A loop methionine, flanked by an isoleucine and a leucine, lay at the heart of the site on the bacterial UPF0434 protein Desaf_1639. Every binding verdict here came from a prediction, and the structures were likewise computed, not measured.

Target: MTLNKDLLDILACPKCKGDLRLTPEEDGLICEKCGVAYPIRDEIPIMLVEEAIPLTAWEERRPAREPRES

Starting minibinder: SIRAIARDHLDYIASIIKSPKIRRKFENEIPNLVDEVAAAIEAEGGSDSSSPAAFARRIRRKANMIGMRRLARIIEEAKANG

The two are predicted to dock like this:
């Protein structure tokens, strides 16, 4: 449960090496400088630049556990 | 190769660790982690019915999962000892 917080303090953005912030839902790490979020899956941060989600797309998926109607 | 892709991602994780002490401990584990990733990929069948690129992404994701779990343990041990 708390391992994500320790990882947040230790890990830098894989793209710019800047600071990361935990999302309010605790399902991603945001790099504001790059404008992306890195998903957290099964309490494991996915620190792959190829998996980074632009914040514009991330905000559209905020209620992400439920499908959206068009 | 599986090991080359895994090694590259694990080295990349080390480069984003802010603490030099934790980074050094993680780097010391990389050879063992490469073996763990290779073993896990081979245990899952190792077959790739989609494409070489999809297989490489699978390897990187496995390396990320294994690497992050080990990193979390290293951090936890450092907190307990310090």
């Amino acid at each position: 449960m708390t391992l994500n917080k320790d990882l947040l303090d230790i890990l830098a953005c894989p793209k710019c090496k800047g600071d990361l912030r935990l999302t309010p839902e605790e399902d991603g790490l945001i790099c504001e400088k790059c404008g992306v979020a890195y998903p957290i899956r099964d309490e494991i941060p996915i620190m792959l630049v190829e998996e980074a989600i632009p914040l514009t797309a991330w905000e559209e998926r905020r209620p992400a556990r439920e499908p959206r109607e068009s | 190769s599986i090991r080359a892709i895994a090694r590259d991602h694990l080295d990349y994780i080390a480069s984003i660790i802010k603490s030099p002490k934790i980074r050094r401990k993680f780097e010391n584990e990389i050879p063992n982690l490469v073996d763990e990733v290779a073993a896990a990929i081979e245990a899952e069948g190792g077959s790739d019915s989609s494409s070489p690129a999809a297989f490489a992404r699978r390897i990187r994701r496995k390396a990320n999962m294994i690497g992050m779990r080990r990193l979390a343990r290293i951090i936890e041990e450092a907190k307990a000892n310090g």

That methionine, target M47, touched binder I16 from helix 1 and M68 from helix 3, while binder N64 hydrogen-bonded to its backbone. The starting design served as the current lead.

The first candidate, S15A/R69F, replaced residues that grazed target K17 and I44. In this variant, the predicted interaction was preserved, and the lead stood. F69 reached target M1, apparently to little benefit.

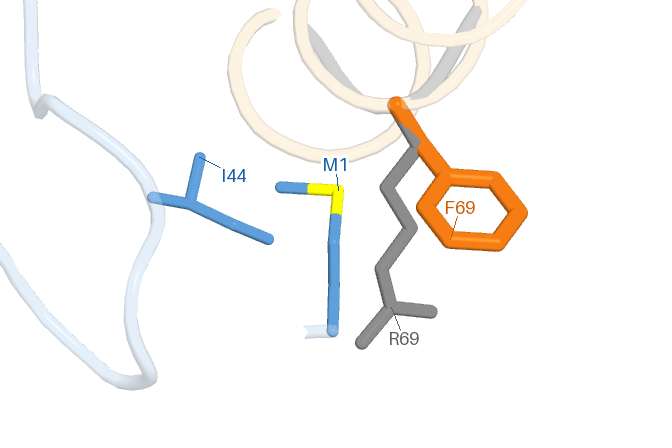
R69F beside target M1 and I44, with the old side chain gray, the new one orange and target residues blue. Only one of the repeated predictions is pictured each time, with dashes for its possible hydrogen bonds; the discussion ignores those that don't recur across predictions.

M65L/I75A changed a methionine skimming target I44 and an isoleucine resting on target D6, L7 and I10. The computed effect on binding was neutral, and neither was kept. L65 settled against I44 while A75 made little contact, so gain and loss may have cancelled.

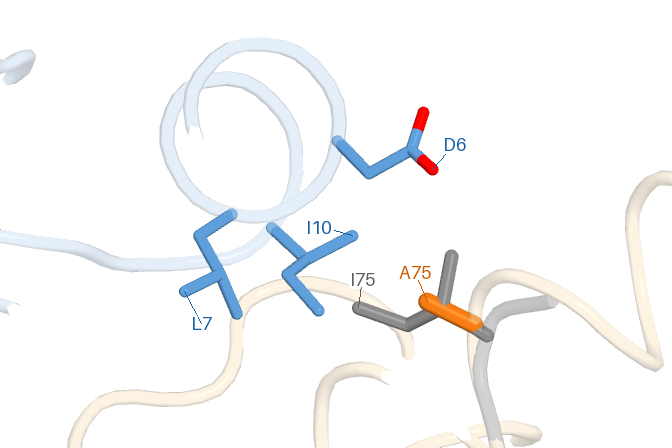
I75A with target D6, L7 and I10.

S15D/R61L replaced the serine near target K17 and an arginine that paired with target E51 but sat close to target R41. For this binder, the pair was predicted to help binding, and it became the current lead. D15 formed a salt bridge with K17, L61 lay against E51, and binder R57 took over the E51 bridge. Better charge matching probably helped, though neither replacement was tested alone.

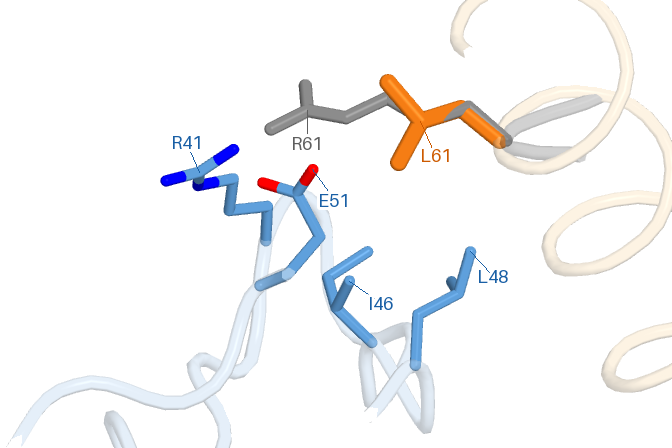
R61L among target R41, I46, L48 and E51.

I16L/N64K altered the isoleucine nestled among target L11, A12, P14, K17 and M47, and the asparagine bonded to the target backbone at P45 and M47. The mutant's modelled binding was greatly diminished. L16 kept its backbone bond to A12 but packed against only P14 and M47, while K64 shifted to target I44 and I46. Two close fits seemed disturbed at once.

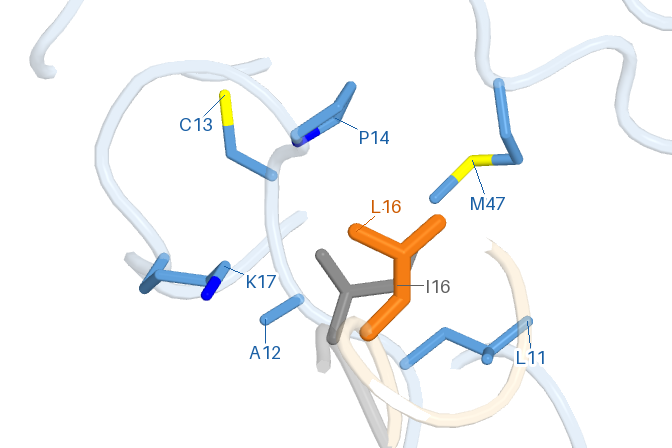
I16L with target L11, A12, P14, K17 and M47.

I16V/L61P changed the same isoleucine and the leucine against target E51. The predicted interface was worse than the current lead's. V16 lost target L11 and M47, and binder R57 lost its salt bridge. Proline may also have strained helix 3.

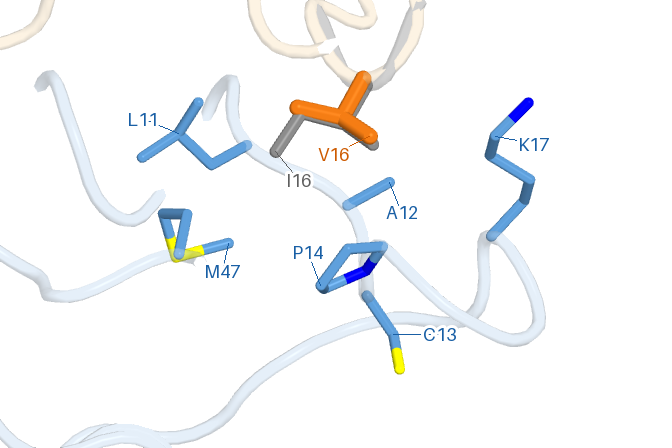
I16V with target L11, P14, K17 and M47.

K18I/M65G/M68Q/E76D replaced a lysine bridging to target D19, the methionine near target I44, another touching target L11, I44, P45 and M47, and a glutamate bonded to target N4. Predicted affinity turned out lower. I18 lost the bridge, Q68 retained only I44, and D76 sat near the like charge of target D6; any of these could have contributed.

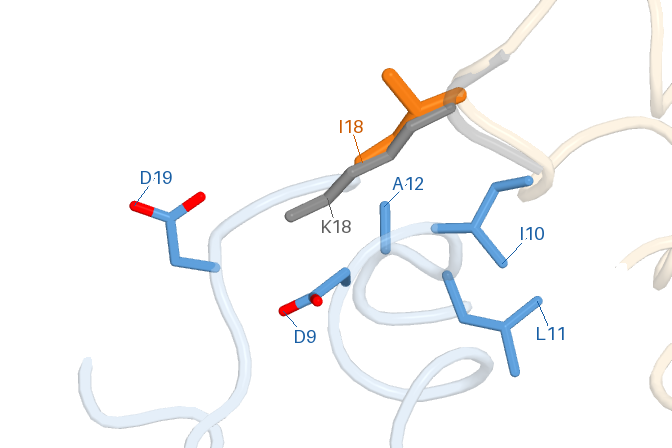
K18I with target I10, L11, A12 and D19.

R58K/R60K exchanged one arginine without a lasting partner and one touching target L48 and E50. In this variant, the modelled interaction was preserved, leaving the lead in place. K60 maintained the L48 contact and E50 salt bridge, suggesting that either positive side chain served.

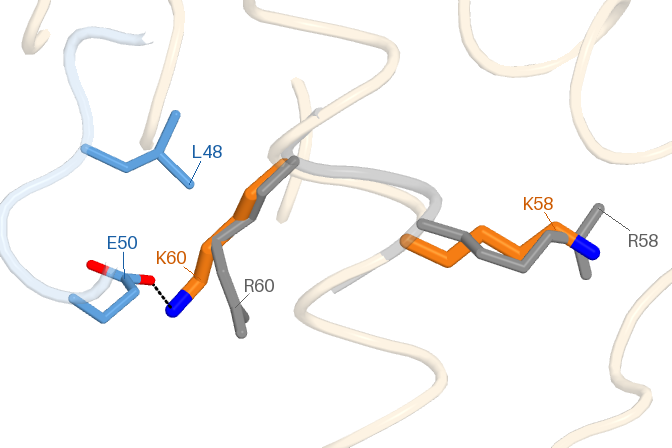
R60K and R58K with target L48 and E50.

R60K/L61F combined that lysine with a replacement of the leucine on target E51. The predicted effect was neutral, so the pair was set aside. F61 spread across target I46, L48 and E51, but binder N64 lost L48, perhaps offsetting the larger ring's reach.

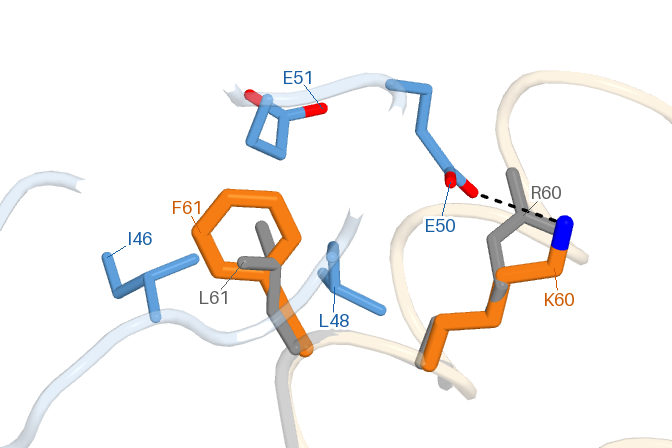
L61F and R60K with target I46, L48, E50 and E51.

Y12T/I16T/R60K/A72L revisited binder I16 and R60, and replaced a tyrosine on target P14 and V49 and an alanine brushing target N4 and L7. The set was computed to be binding-neutral and was not adopted. Both threonines made fewer contacts, whereas L72 packed against N4 and L7, possibly compensating.

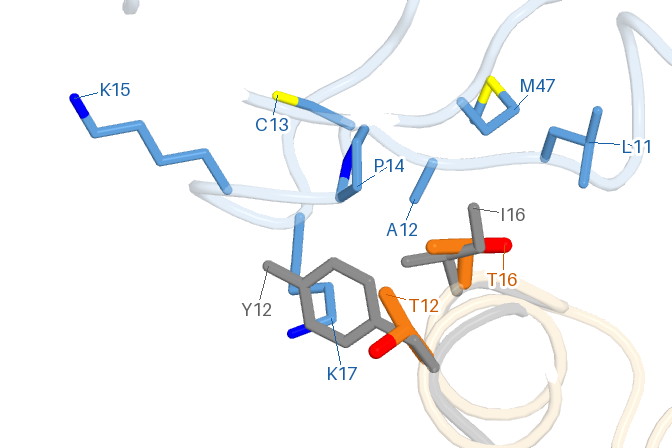
I16T and Y12T with target A12, P14, K17 and M47.

R57A/L71E replaced the arginine paired with target E51 and a leucine on target L7. This mutant's predicted binding was diminished. A57 could not form the bridge, and E71 put a charge against nonpolar L7, both plausible costs.

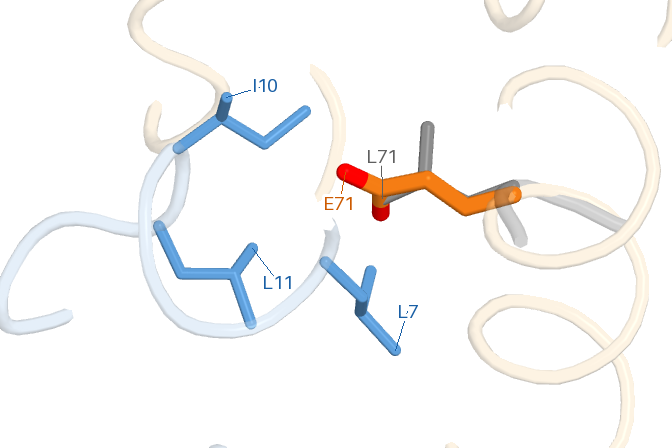
L71E with target L7, I10 and L11.

D11E/Y12T/I17V/R60K changed an aspartate with no stable contact, the tyrosine on target P14, an isoleucine grazing target I10, and the arginine paired with target E50. The predicted interface was better, and this candidate became the current lead. T12 gave up a hydrogen bond to P14 and scarcely reached it, while the other positions behaved much as before. The contacts did not explain the gain.

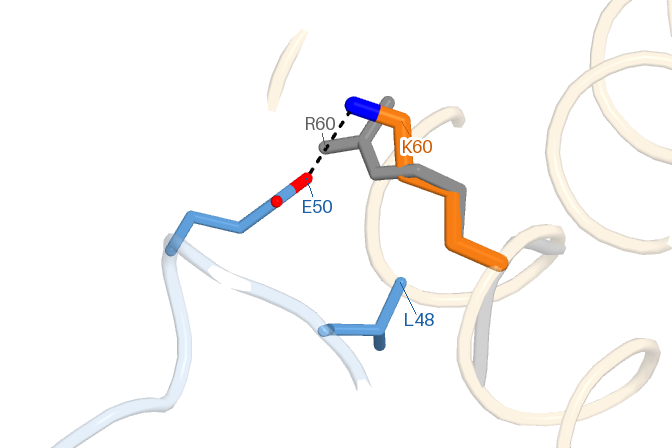
R60K beside target L48 and E50.

I16Y/K18Y/K60R/N64F restored arginine opposite target E50 and put aromatics at three positions hydrogen-bonded to the target backbone, at A12, I10, P45 and M47. Computed affinity turned out far lower. The binder could not be placed reliably, so crowding by the rings remained only a guess.

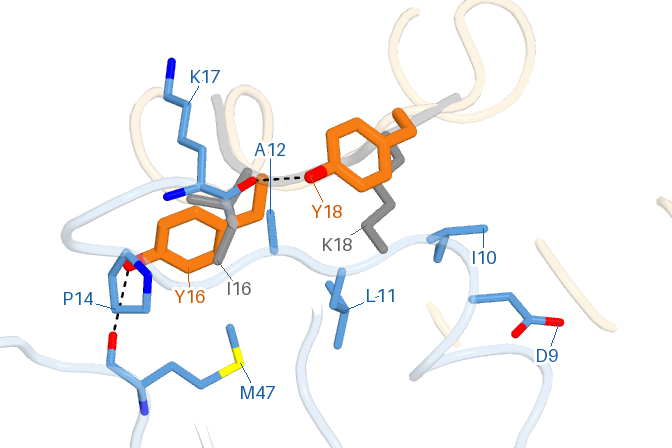
I16Y and K18Y with target I10, A12, P14 and M47.

H9V/N28D/L61R/A72L replaced a histidine on target L48, an asparagine without a steady partner, the leucine on target L48 and E51, and the alanine near target L7. In this variant, the predicted interaction was greatly weakened. V9 kept L48 and L72 gained packing, but R61, although bridging to E51, again approached target R41. Renewed repulsion was a reasonable suspect.

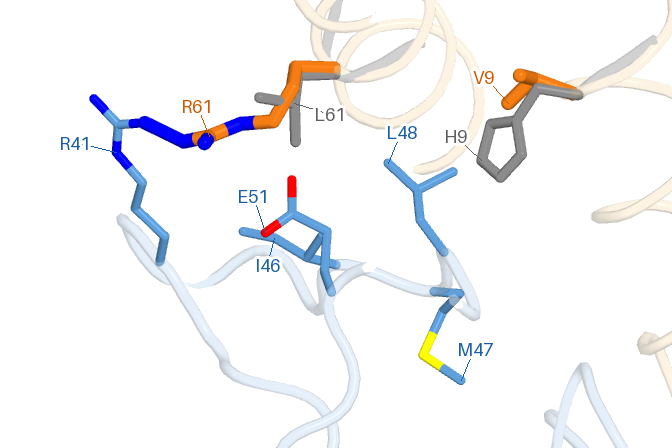
L61R and H9V with target R41, L48 and E51.

I22T/K79Q changed an isoleucine lightly touching target I10 and a lysine salt-bridged to target D6. The modelled effect on binding was detrimental. Q79 offered D6 only a hydrogen bond, probably a poorer match for an acid, although T22 might also have unsettled the binder's own packing.

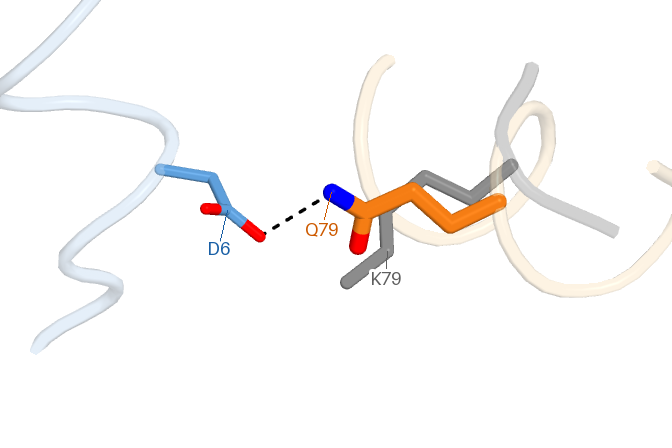
K79Q opposite target D6.

I16K/V17K/K60Y/K79R replaced the isoleucine beside target M47, the valine near target I10, and the lysines paired with target E50 and D6. For this binder, the set was predicted to hinder binding severely. K16 lost its backbone bond to target A12, binder K18 lost its own to I10, and Y60 gave up the E50 bridge, while R79 kept its pairing. New charges beside a nonpolar patch may have displaced the binder's loop.

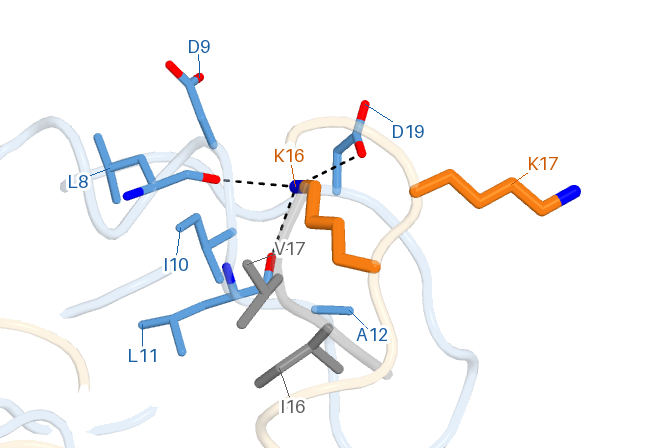
I16K and V17K with target I10, L11, A12 and D19, the old binder laid onto the new pose.

H9F/I16Y/K18M/N64V changed the histidine on target L48 and the three residues bonded to the target backbone. The mutant's expected binding was sharply diminished. F9 still met L48, and Y16 and M18 kept their backbone bonds. However, Y16 lost target L11 and M47, M18 lost the bridge to target D19, and V64 could not reproduce asparagine's hydrogen bonds. Nonpolar surface seemed a poor substitute for these specific contacts.

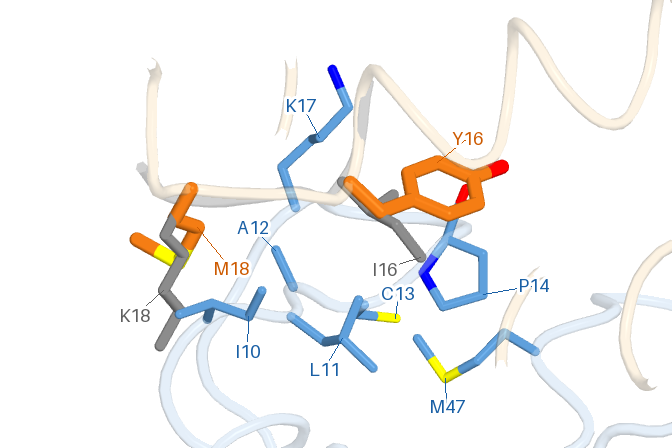
I16Y and K18M with target I10, L11, P14, K17 and M47.

H9A/I16T/L61R/A72L altered residues touching target L48, the patch around target P14, target E51 and, faintly, target L7. The predicted interface was far worse than the current lead's. A9 lost contact, T16 packed against P14 alone, and R61 faced target R41. Since I16T and A72L had been tolerated together in another background, suspicion fell more on positions 9 and 61.

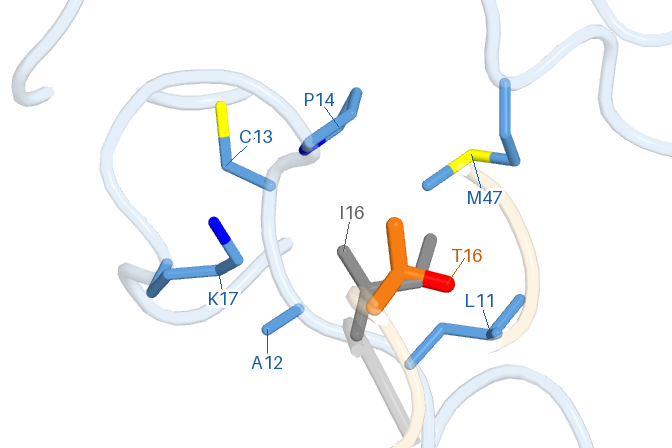
I16T with target L11, A12, P14 and M47.

I16V/R57H/I75V/K79N shortened the isoleucines on target M47 and I10 and replaced the partners of target E51 and D6. Predicted affinity turned out lower. V75 held its contacts, but V16 lost target L11 and M47, and both salt bridges became hydrogen bonds, probably loosening center and rim together.

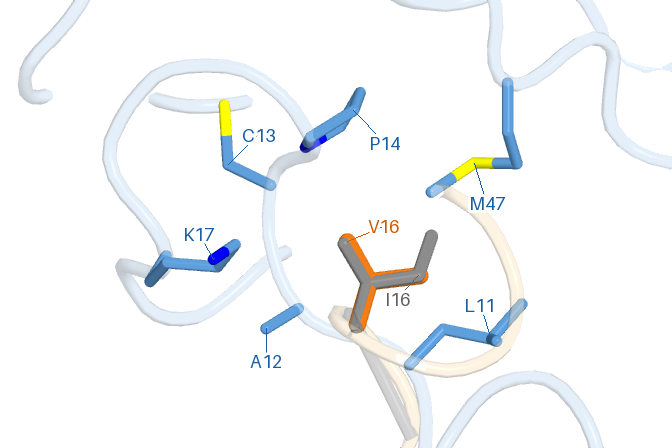
I16V among target L11, A12, P14, K17 and M47.

M65F/M68I replaced the methionine skimming target I44 and the one spanning target L7, L11, I44, P45 and M47. In this variant, the computed interaction was weakened. F65 packed against I44, but I68 no longer reached M47, suggesting that a long, flexible side chain suited that space better than a branched one.

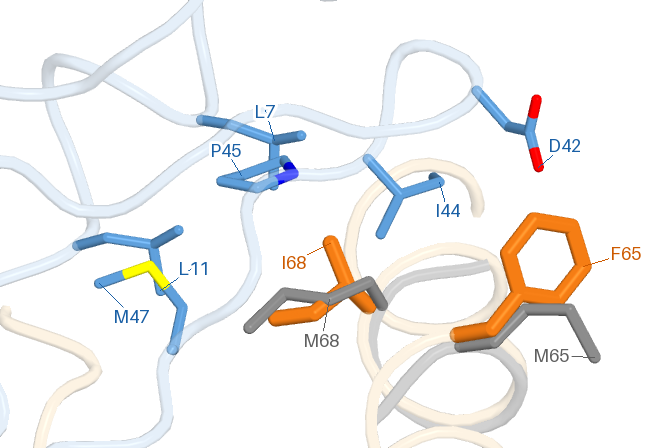
M68I and M65F with target L7, L11, I44, P45 and M47.

The best design overall therefore carried S15D/R61L and D11E/Y12T/I17V/R60K, and was predicted to bind far better than the start, with a confidently modelled interface.

Final design: SIRAIARDHLETIADIVKSPKIRRKFENEIPNLVDEVAAAIEAEGGSDSSSPAAFARRIKLKANMIGMRRLARIIEEAKANG

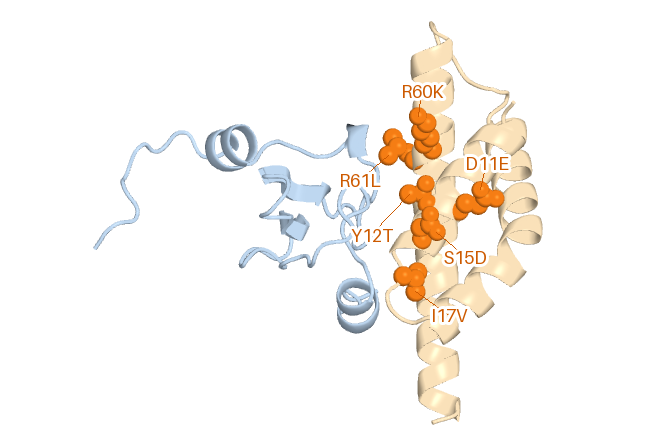
The final complex, with the target pale blue, the binder pale orange and side chains that differ from the start as orange spheres.

The predictions favored a closely fitted nonpolar center: binder I16 against target L11, P14 and M47, binder M68 stretching from target L7 to M47, and binder L71 on target L7. They also favored binder N64 for its hydrogen bonds to the target backbone, and binder K18 for combining a backbone bond with a bridge to target D19. Because replacements always came in groups, these assignments remained inferences.

Around the rim, the favored designs matched charges, with binder R57, K60 or R60, and K79 facing target E51, E50 and D6, and binder D15 placed near target K17. Binder position 61 accepted leucine or phenylalanine, while positions 12 and 75 tolerated smaller side chains. The predictions argued against arginine or proline at 61, tyrosine or lysine at 16, polar replacements at 68 or 71, and giving up N64 or the salt bridges to the target's acids.